Engineer: The surface in question belongs to a bacterial MIP18 family-like domain-containing protein. It combines the exposed side of a helix, several loops and the tail of the chain, and a nanobody covers it. The two sequences are these.
Target: MSDKLPEEVIPLAESGGERQPEAKRTDGKSHVDSAPGDTTDLLKESVVAALKTVYDPEIPVNIYELGLIYNIIIDEDQNVHVDMTLTSPACPAAQELPAAARRSIEHIQEVKSAHIEIVFDPPWGPDKMSDVAKVELGFM
Starting nanobody, the first reference: QVQLQESGGGLVQAGGSLRLSCAASGSVSGIGGMGWYRQAPGKQREFVAISSRKYIWYAGSVKGRFTISRDNAKNTVYLQMNSLEPEDTAVYYCNVYIGKRFYWGQGTQVTVSA

Here is the predicted structure of the unmutated complex.
């Protein structure tokens, strides 16, 4: 009954190898980011969060919830390209908003570069706003 | 069923003024916002002005020259357009937010001659 040395010597540390590592690594790709797609998805969330810190100077809503961001593309080298619009082509913030958006993205540690392209097609309108923005602005 | 009727468009010389109206009728309880868009020949439709329950805002090109207002009792939105320029020539559309949907009017032509 006291023959427990073999049990104690047999390392069961592999039982510490959890199903989480296998469940998240069964496809051979780490959820941390062993594949380009997974890294890009996490970085895209960071880019969206950065854009949410940039506010329109006349409307008290960040530019992402306002619907000014039409496209975000992140390549495998972590260069970020953003298609952004303005509430109007003659907006006084036409120079400052794109620069603020670019700087907010460039502050992300993983980002190699950021480029903001201003586009006006399709034209912006209140229908581009998120439901959060519509509530904030008094539509809902 | 929602119906929007714009009026007040027309021909005016540069520097002149016009006032547009848009009356909403039908199932119009709970209007959340009313506004104006415009479309010039060969261009995409663009935002001009909007009045929500809390805010009014304008496109930069019209700020200081155009004034939006509402008469909620009549479910009507107005656009006072002053200091008109030839670049303001467009079809002006009323836009109304009701029941989580945007409704569009048929448009009224504004023409500003040099």
What does each side contribute?

Analyst: The target offers a greasy patch around I59, W124, P126, L137 and F139, with charged residues at its margins: E58, D127, D131 and K134. On the nanobody, numbered sequentially, CDR2 does much of the work. I50 and W57 pack on target P126 and F139, the S52 side chain hydrogen-bonds to the backbone of target L137, and K54 does the same with target E136. From CDR3, Y97 and F102 reach target K134, while framework K63 forms a salt bridge with target E58. All of this is modelled: the poses come from computation, and so does every verdict on binding, which rests on how the model rates the interface, not on an experiment.

Engineer: The first mutant carries two replacements, G33A in CDR1 and K54R in CDR2. Both are modest: one adds a methyl group, the other keeps a positive charge. What happens?

Analyst: Predicted affinity stays level, so the reference is unchanged. G33 hardly meets target F139, whereas A33 packs against it. R54 keeps the side-chain hydrogen bond to the backbone of target E136 but loses K54's packing on target L137 and G138. The gain at one position may offset the loss at the other, though the pair can't separate them.

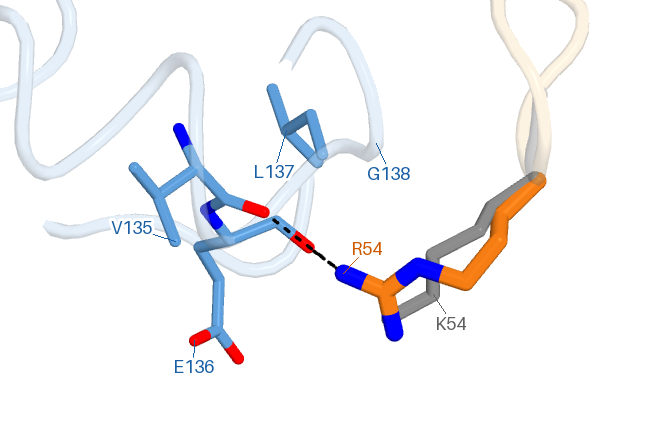
K54R beside target residues V135, E136, L137 and G138, with the old side chain in gray, the new one in orange and the target in blue. In every panel, a dashed line is a polar contact in that particular model; the text follows the consensus of the predictions, so the two can differ.

Engineer: Next is A59S alone, at the end of CDR2. It adds a hydroxyl to a small side chain. Does that matter?

Analyst: Hardly: predicted affinity holds steady, and A59 remains in the reference. A59 only grazes target S88, and S59 has no steady contact at all. The pose shifts a little, with W57 gaining target L137 but losing target W124. A position that contributes so little probably has little to lose.

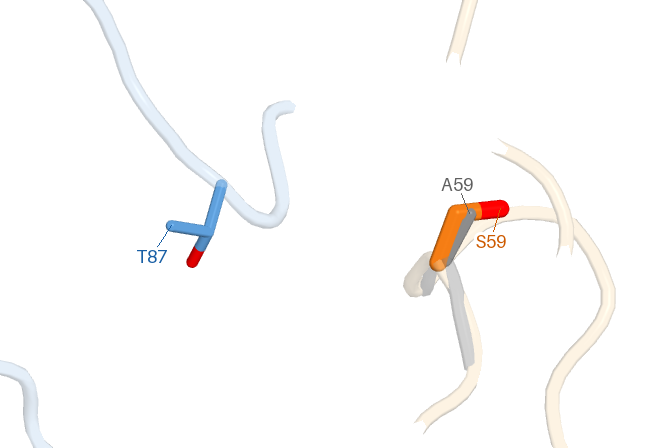
A59S near target residue T87, with the old binder laid onto the new pose.

Engineer: A different pair: G33N in CDR1 with A59P in CDR2. One brings a polar amide, the other a rigid ring.

Analyst: No real change in predicted affinity, and neither replacement is carried forward. N33 packs on target F139, and P59 packs on target E58. The pose moves, however, and the reference's packing of F47 on target W124 and of I50 on target P126 disappears. New contacts and lost ones seem to balance.

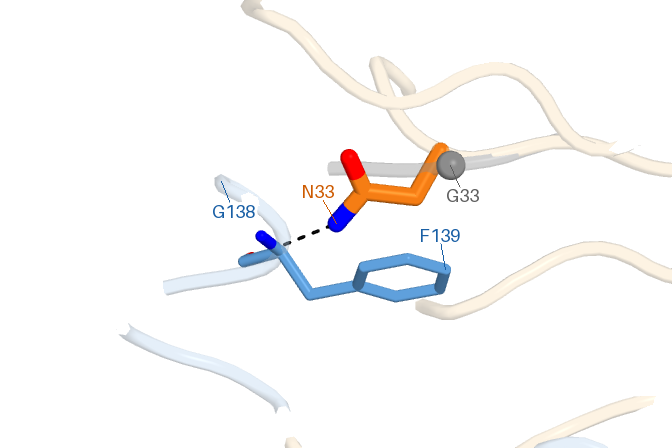
G33N beside target residues G138 and F139.

Engineer: Now S52N and Y55F together, both in CDR2. Asparagine is still polar, and phenylalanine merely drops a hydroxyl.

Analyst: Predicted affinity falls steeply, and the reference stands. In it, S52 hydrogen-bonds to the backbone of target L137 and packs on target F139, while Y55 packs on target P60 and L137. The model can't place either new side chain with confidence, so there are no new contacts to compare. Asparagine's extra bulk may be a problem, but the pair leaves the blame open.

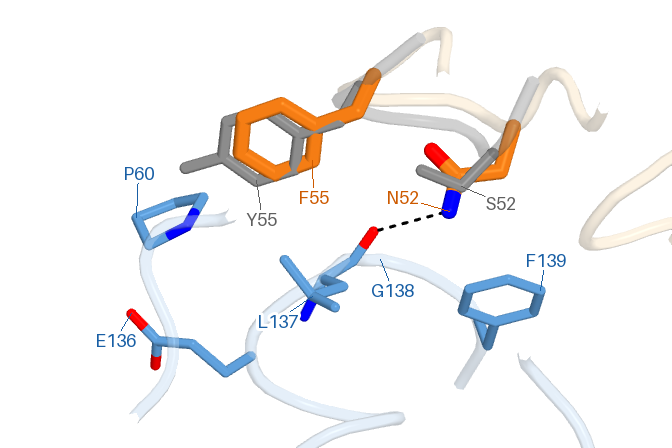
S52N and Y55F beside target residues P60, E136, L137, G138 and F139.

Engineer: G33A returns, this time with K100R in CDR3. Lysine to arginine keeps the charge and changes the shape of the group carrying it.

Analyst: Here predicted affinity rises, and both A33 and R100 enter the reference. A33 packs on target F139, as before. K100 only packs on target M140; R100 keeps that contact and adds a salt bridge with target D131. The opposite charges offer a plausible reason for the gain, although the pose also shifts and G33A comes along with it.

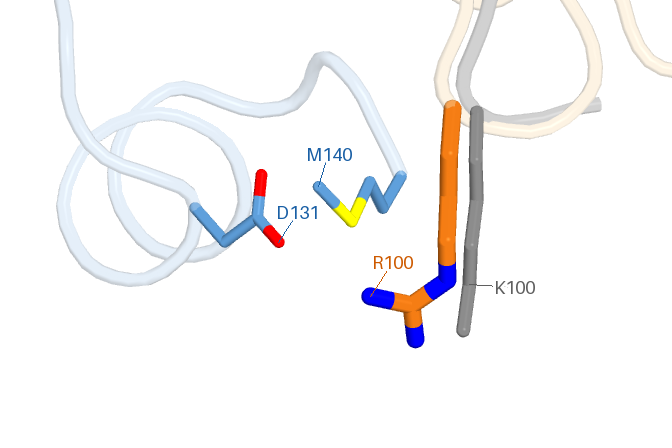
K100R beside target residues D131 and M140, with the old binder laid onto the new pose.

Engineer: On that new reference, W57L in CDR2 is tried alone. It trades a large aromatic side chain for a smaller aliphatic one.

Analyst: Predicted affinity rises again, and L57 joins the reference. W57 packs on target I59, L137 and F139, whereas L57 keeps only target I59. Elsewhere, Y55 regains its packing on target P60 as the pose adjusts. The contact list doesn't account for the gain; a smaller side chain may simply sit more comfortably here. Since nothing else changes, the credit belongs to this replacement.

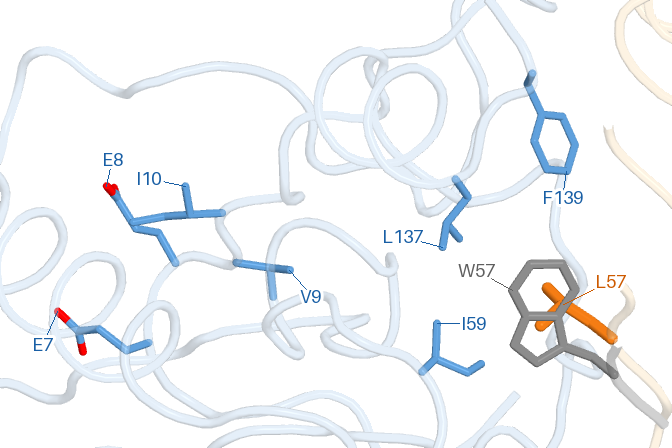
W57L beside target residues E7, E8, V9, I10, I59, L137 and F139.

Engineer: The next mutant combines S52Y in CDR2 with R101L in CDR3. Tyrosine keeps a hydroxyl but is far larger than serine.

Analyst: It costs a great deal: predicted affinity falls sharply, and neither replacement is kept. S52 gives up its side-chain hydrogen bond to the backbone of target L137 and its packing on target G138 and F139. R101 has no steady contact to lose. Neither new residue is placed confidently. Tyrosine's size is the likelier culprit, though the two changes are not tested apart.

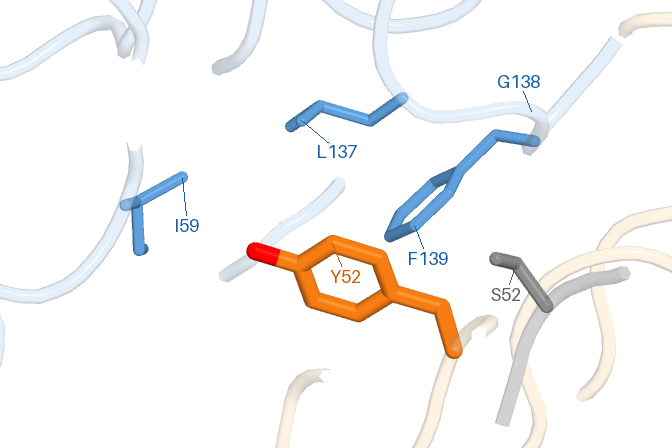
S52Y beside target residues I59, L137, G138 and F139.

Engineer: G32F, in CDR1, puts an aromatic ring where there is no side chain at all. The greasy patch is close by. Does the ring use it?

Analyst: It touches the patch, yet predicted affinity drops a long way, so G32 stays. The glycine only brushes target G138 and F139, while F32 packs on target F139 and M140. More contact doesn't mean better binding here. The contacts themselves don't explain the loss; the bulk of the ring may be more than this spot can take.

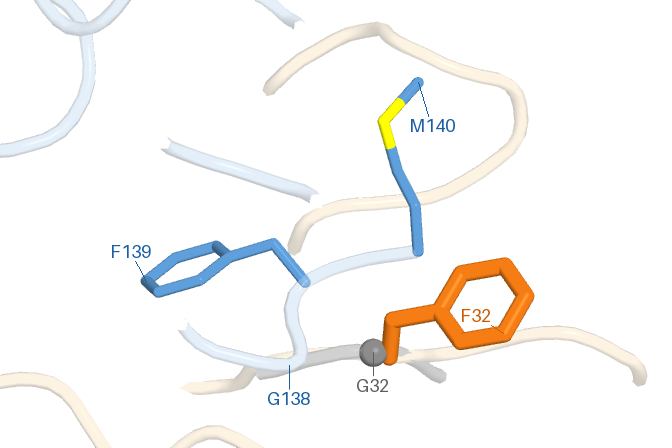
G32F beside target residues G138, F139 and M140.

Engineer: Another pair: Y55I in CDR2 and F102W in CDR3. One aromatic becomes aliphatic, and another becomes larger.

Analyst: Together they make predicted affinity rise, and I55 and W102 both enter the reference. I55 keeps the packing on target L137 but gives up target P60. W102 holds the same partners as F102: target D127, K134 and F139. Tryptophan's larger aromatic surface could strengthen that packing, but the result can't be assigned to either replacement.

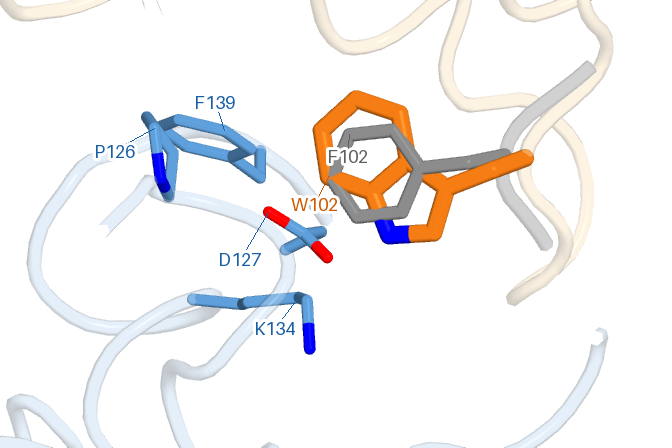
F102W beside target residues P126, D127, K134 and F139, with the old binder laid onto the new pose.

Engineer: I50F, in CDR2, goes in alone. Both side chains are hydrophobic, and the new one is larger and aromatic.

Analyst: Predicted affinity falls, and I50 remains. Both residues pack on target P126 and F139, so the contacts give no reason for the loss. Perhaps the bulkier ring fits less well against the same partners.

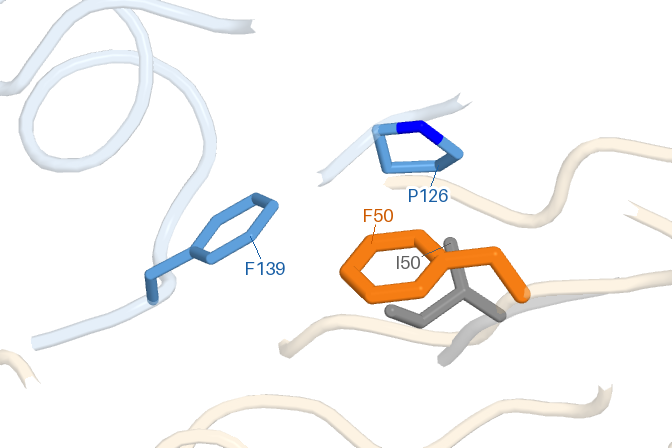
I50F beside target residues P126 and F139.

Engineer: K54R comes back, now with I55Y, which restores the original tyrosine. Both sit in CDR2.

Analyst: This mutant loses predicted affinity, and the reference keeps K54 and I55. K54 packs on target L137 and G138; R54 swaps that for a side-chain hydrogen bond to the backbone of target V135. Y55 packs on target P60 as well as L137, and its side chain hydrogen-bonds to the backbone of target E58. On paper the mutant gains polar contacts, so the list doesn't explain the fall, nor does the pair show which change is responsible.

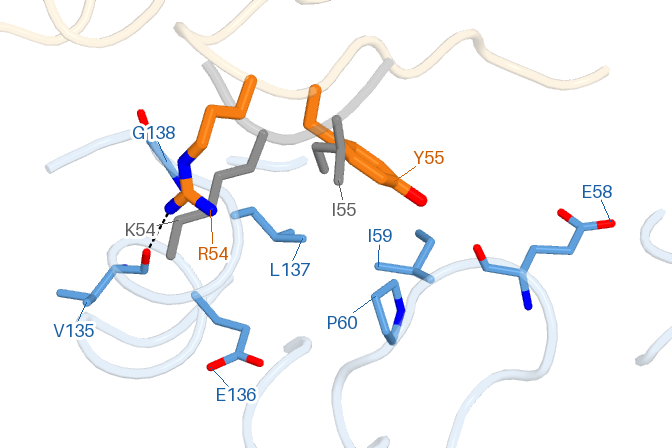
K54R and I55Y beside target residues E58, I59, P60, V135, E136, L137 and G138.

Engineer: I55L in CDR2 and R100K in CDR3 form the next mutant. The first is a swap between aliphatics; the second undoes an earlier replacement.

Analyst: Predicted affinity barely moves, and the reference keeps I55 and R100. I55 packs on target L137, L55 on target F139 instead. K100 still packs on target M140 but lacks the salt bridge with target D131. Losing that bridge without a visible penalty leaves its value uncertain, unless L55 compensates.

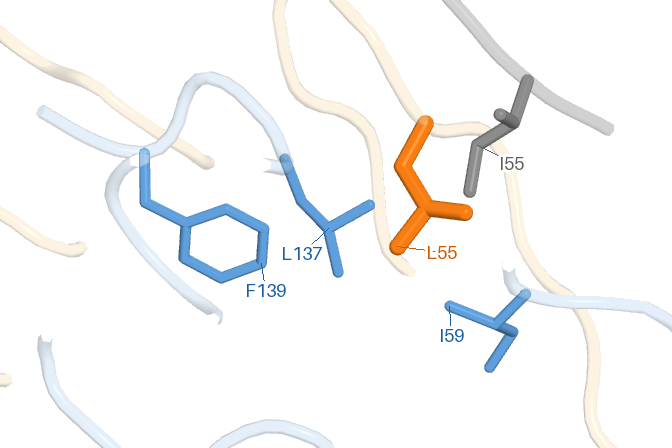
I55L beside target residues I59, L137 and F139.

Engineer: Now S52V in CDR2 with R101Y in CDR3. Valine is close to serine in size but has no polar group.

Analyst: The fall in predicted affinity is large, and both replacements are dropped. V52 packs on target G138 and F139, but the side-chain hydrogen bond to the backbone of target L137 is gone, as valine can't form one. R101 and Y101 both lack steady contacts. The pose also shifts, and W102 loses target K134. The missing hydrogen bond is a reasonable suspect, though not an isolated one.

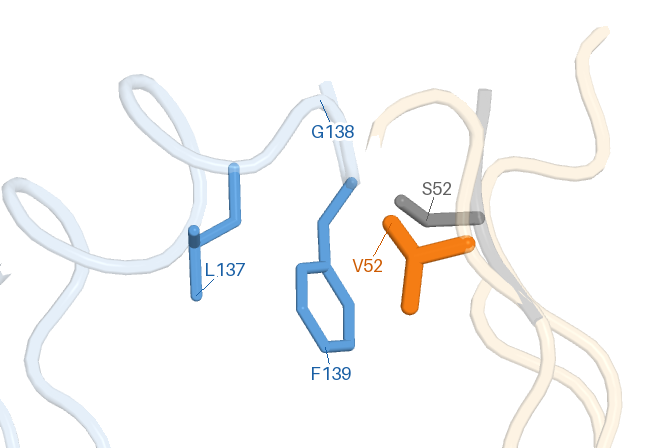
S52V beside target residues L137, G138 and F139.

Engineer: K54H alone, in CDR2. Histidine is shorter than lysine and mostly uncharged at neutral pH.

Analyst: Predicted affinity falls, so K54 stays. Like K54, H54 packs on target L137 and G138, and its side chain adds hydrogen bonds to the backbone of target E136 and G138. The contacts look richer and the prediction is still poorer, so they don't explain it. Loss of lysine's positive charge is one possibility.

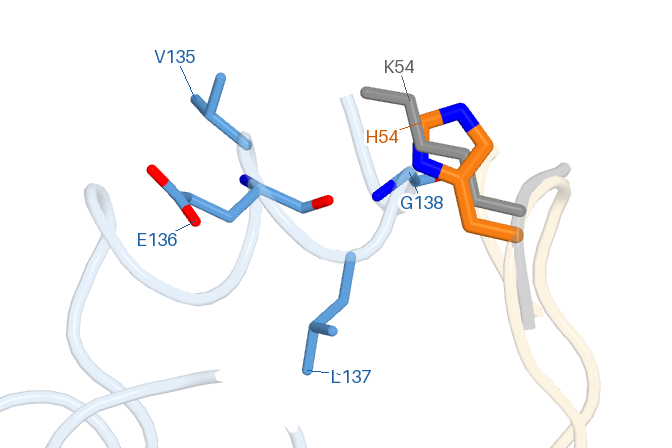
K54H beside target residues V135, E136, L137 and G138.

Engineer: And S52K with K54Q, again both in CDR2? This puts a long charged side chain at 52 and removes the charge at 54.

Analyst: Predicted affinity falls heavily, and the reference is unchanged. S52's hydrogen bond to the backbone of target L137 and K54's packing on target L137 and G138 have no confident replacement, because the model places neither new side chain reliably. Lysine is much larger than serine, which may hurt at 52, but the share due to K54Q is unknown.

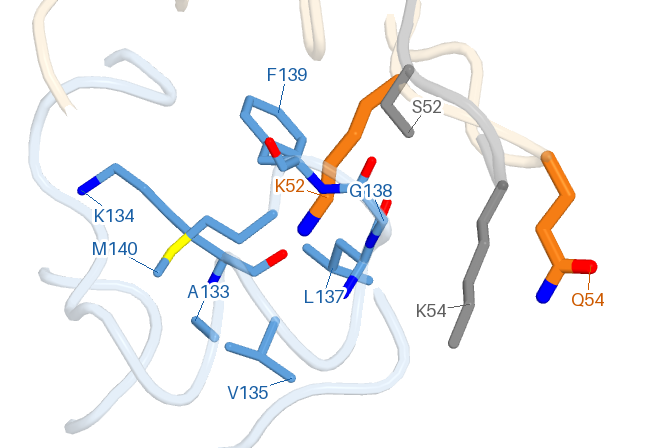
S52K and K54Q beside target residues A133, K134, V135, L137, G138, F139 and M140, with the mutant laid onto the reference pose.

Engineer: Which design does that leave as the best, and how does it sit on the target?

Analyst: The reference with G33A, Y55I, W57L, K100R and F102W. Its predicted affinity is far above that of the starting nanobody, and the modelled interface is moderately confident.
Final nanobody: QVQLQESGGGLVQAGGSLRLSCAASGSVSGIGAMGWYRQAPGKQREFVAISSRKIILYAGSVKGRFTISRDNAKNTVYLQMNSLEPEDTAVYYCNVYIGRRWYWGQGTQVTVSA
A33, I50 and S52 all pack on target F139, and L57 rests on target I59. W102 covers target D127, K134 and F139, while R100 pairs with target D131 and K63 with target E58. In the framework, Y37 hydrogen-bonds to target D127 and Q44 to target D121.

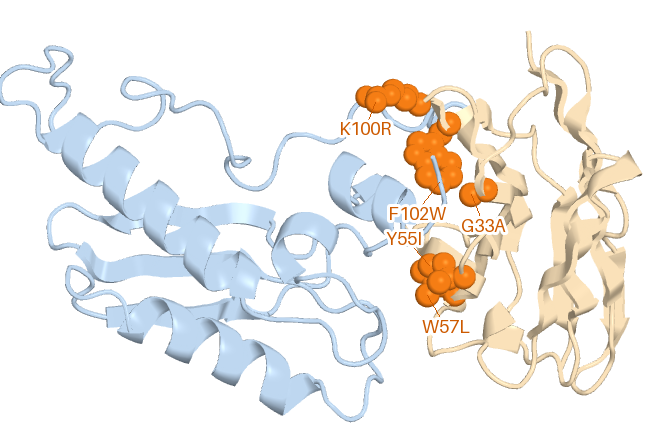
The whole final complex, with the target in pale blue, the binder in pale orange and the side chains that differ from the start as orange spheres.

Engineer: So what does this target want from a binder?

Analyst: The predictions favor a closely fitted CDR2 over a bulky one. Position 52 is the most demanding: serine is small and its side chain hydrogen-bonds to the backbone of target L137. Asparagine, tyrosine, valine and lysine all accompany steep falls, though always with a second replacement. Position 50 favors isoleucine over phenylalanine, and 57 favors leucine over tryptophan; both comparisons are clean. At 55, isoleucine and leucine both look acceptable, while the case against tyrosine rests on paired changes. Lysine is the safest choice at 54: histidine alone lowers the prediction, and arginine gives mixed results in pairs.

In CDR1, glycine at 32 is worth keeping, since phenylalanine there is costly by itself. Position 33 accepts alanine or asparagine, and 59 looks similarly tolerant. In CDR3, a broad aromatic at 102 suits target D127, K134 and F139, although tryptophan's advantage over phenylalanine is never isolated. A positive charge at 100 makes sense near target D131, but arginine's edge over lysine remains unsettled.

What the predictions warn against is bulk at 32, 50 or 52, and trusting a longer contact list to mean stronger binding. F32, H54 and the R54 and Y55 pair all gain contacts, and all lose predicted affinity.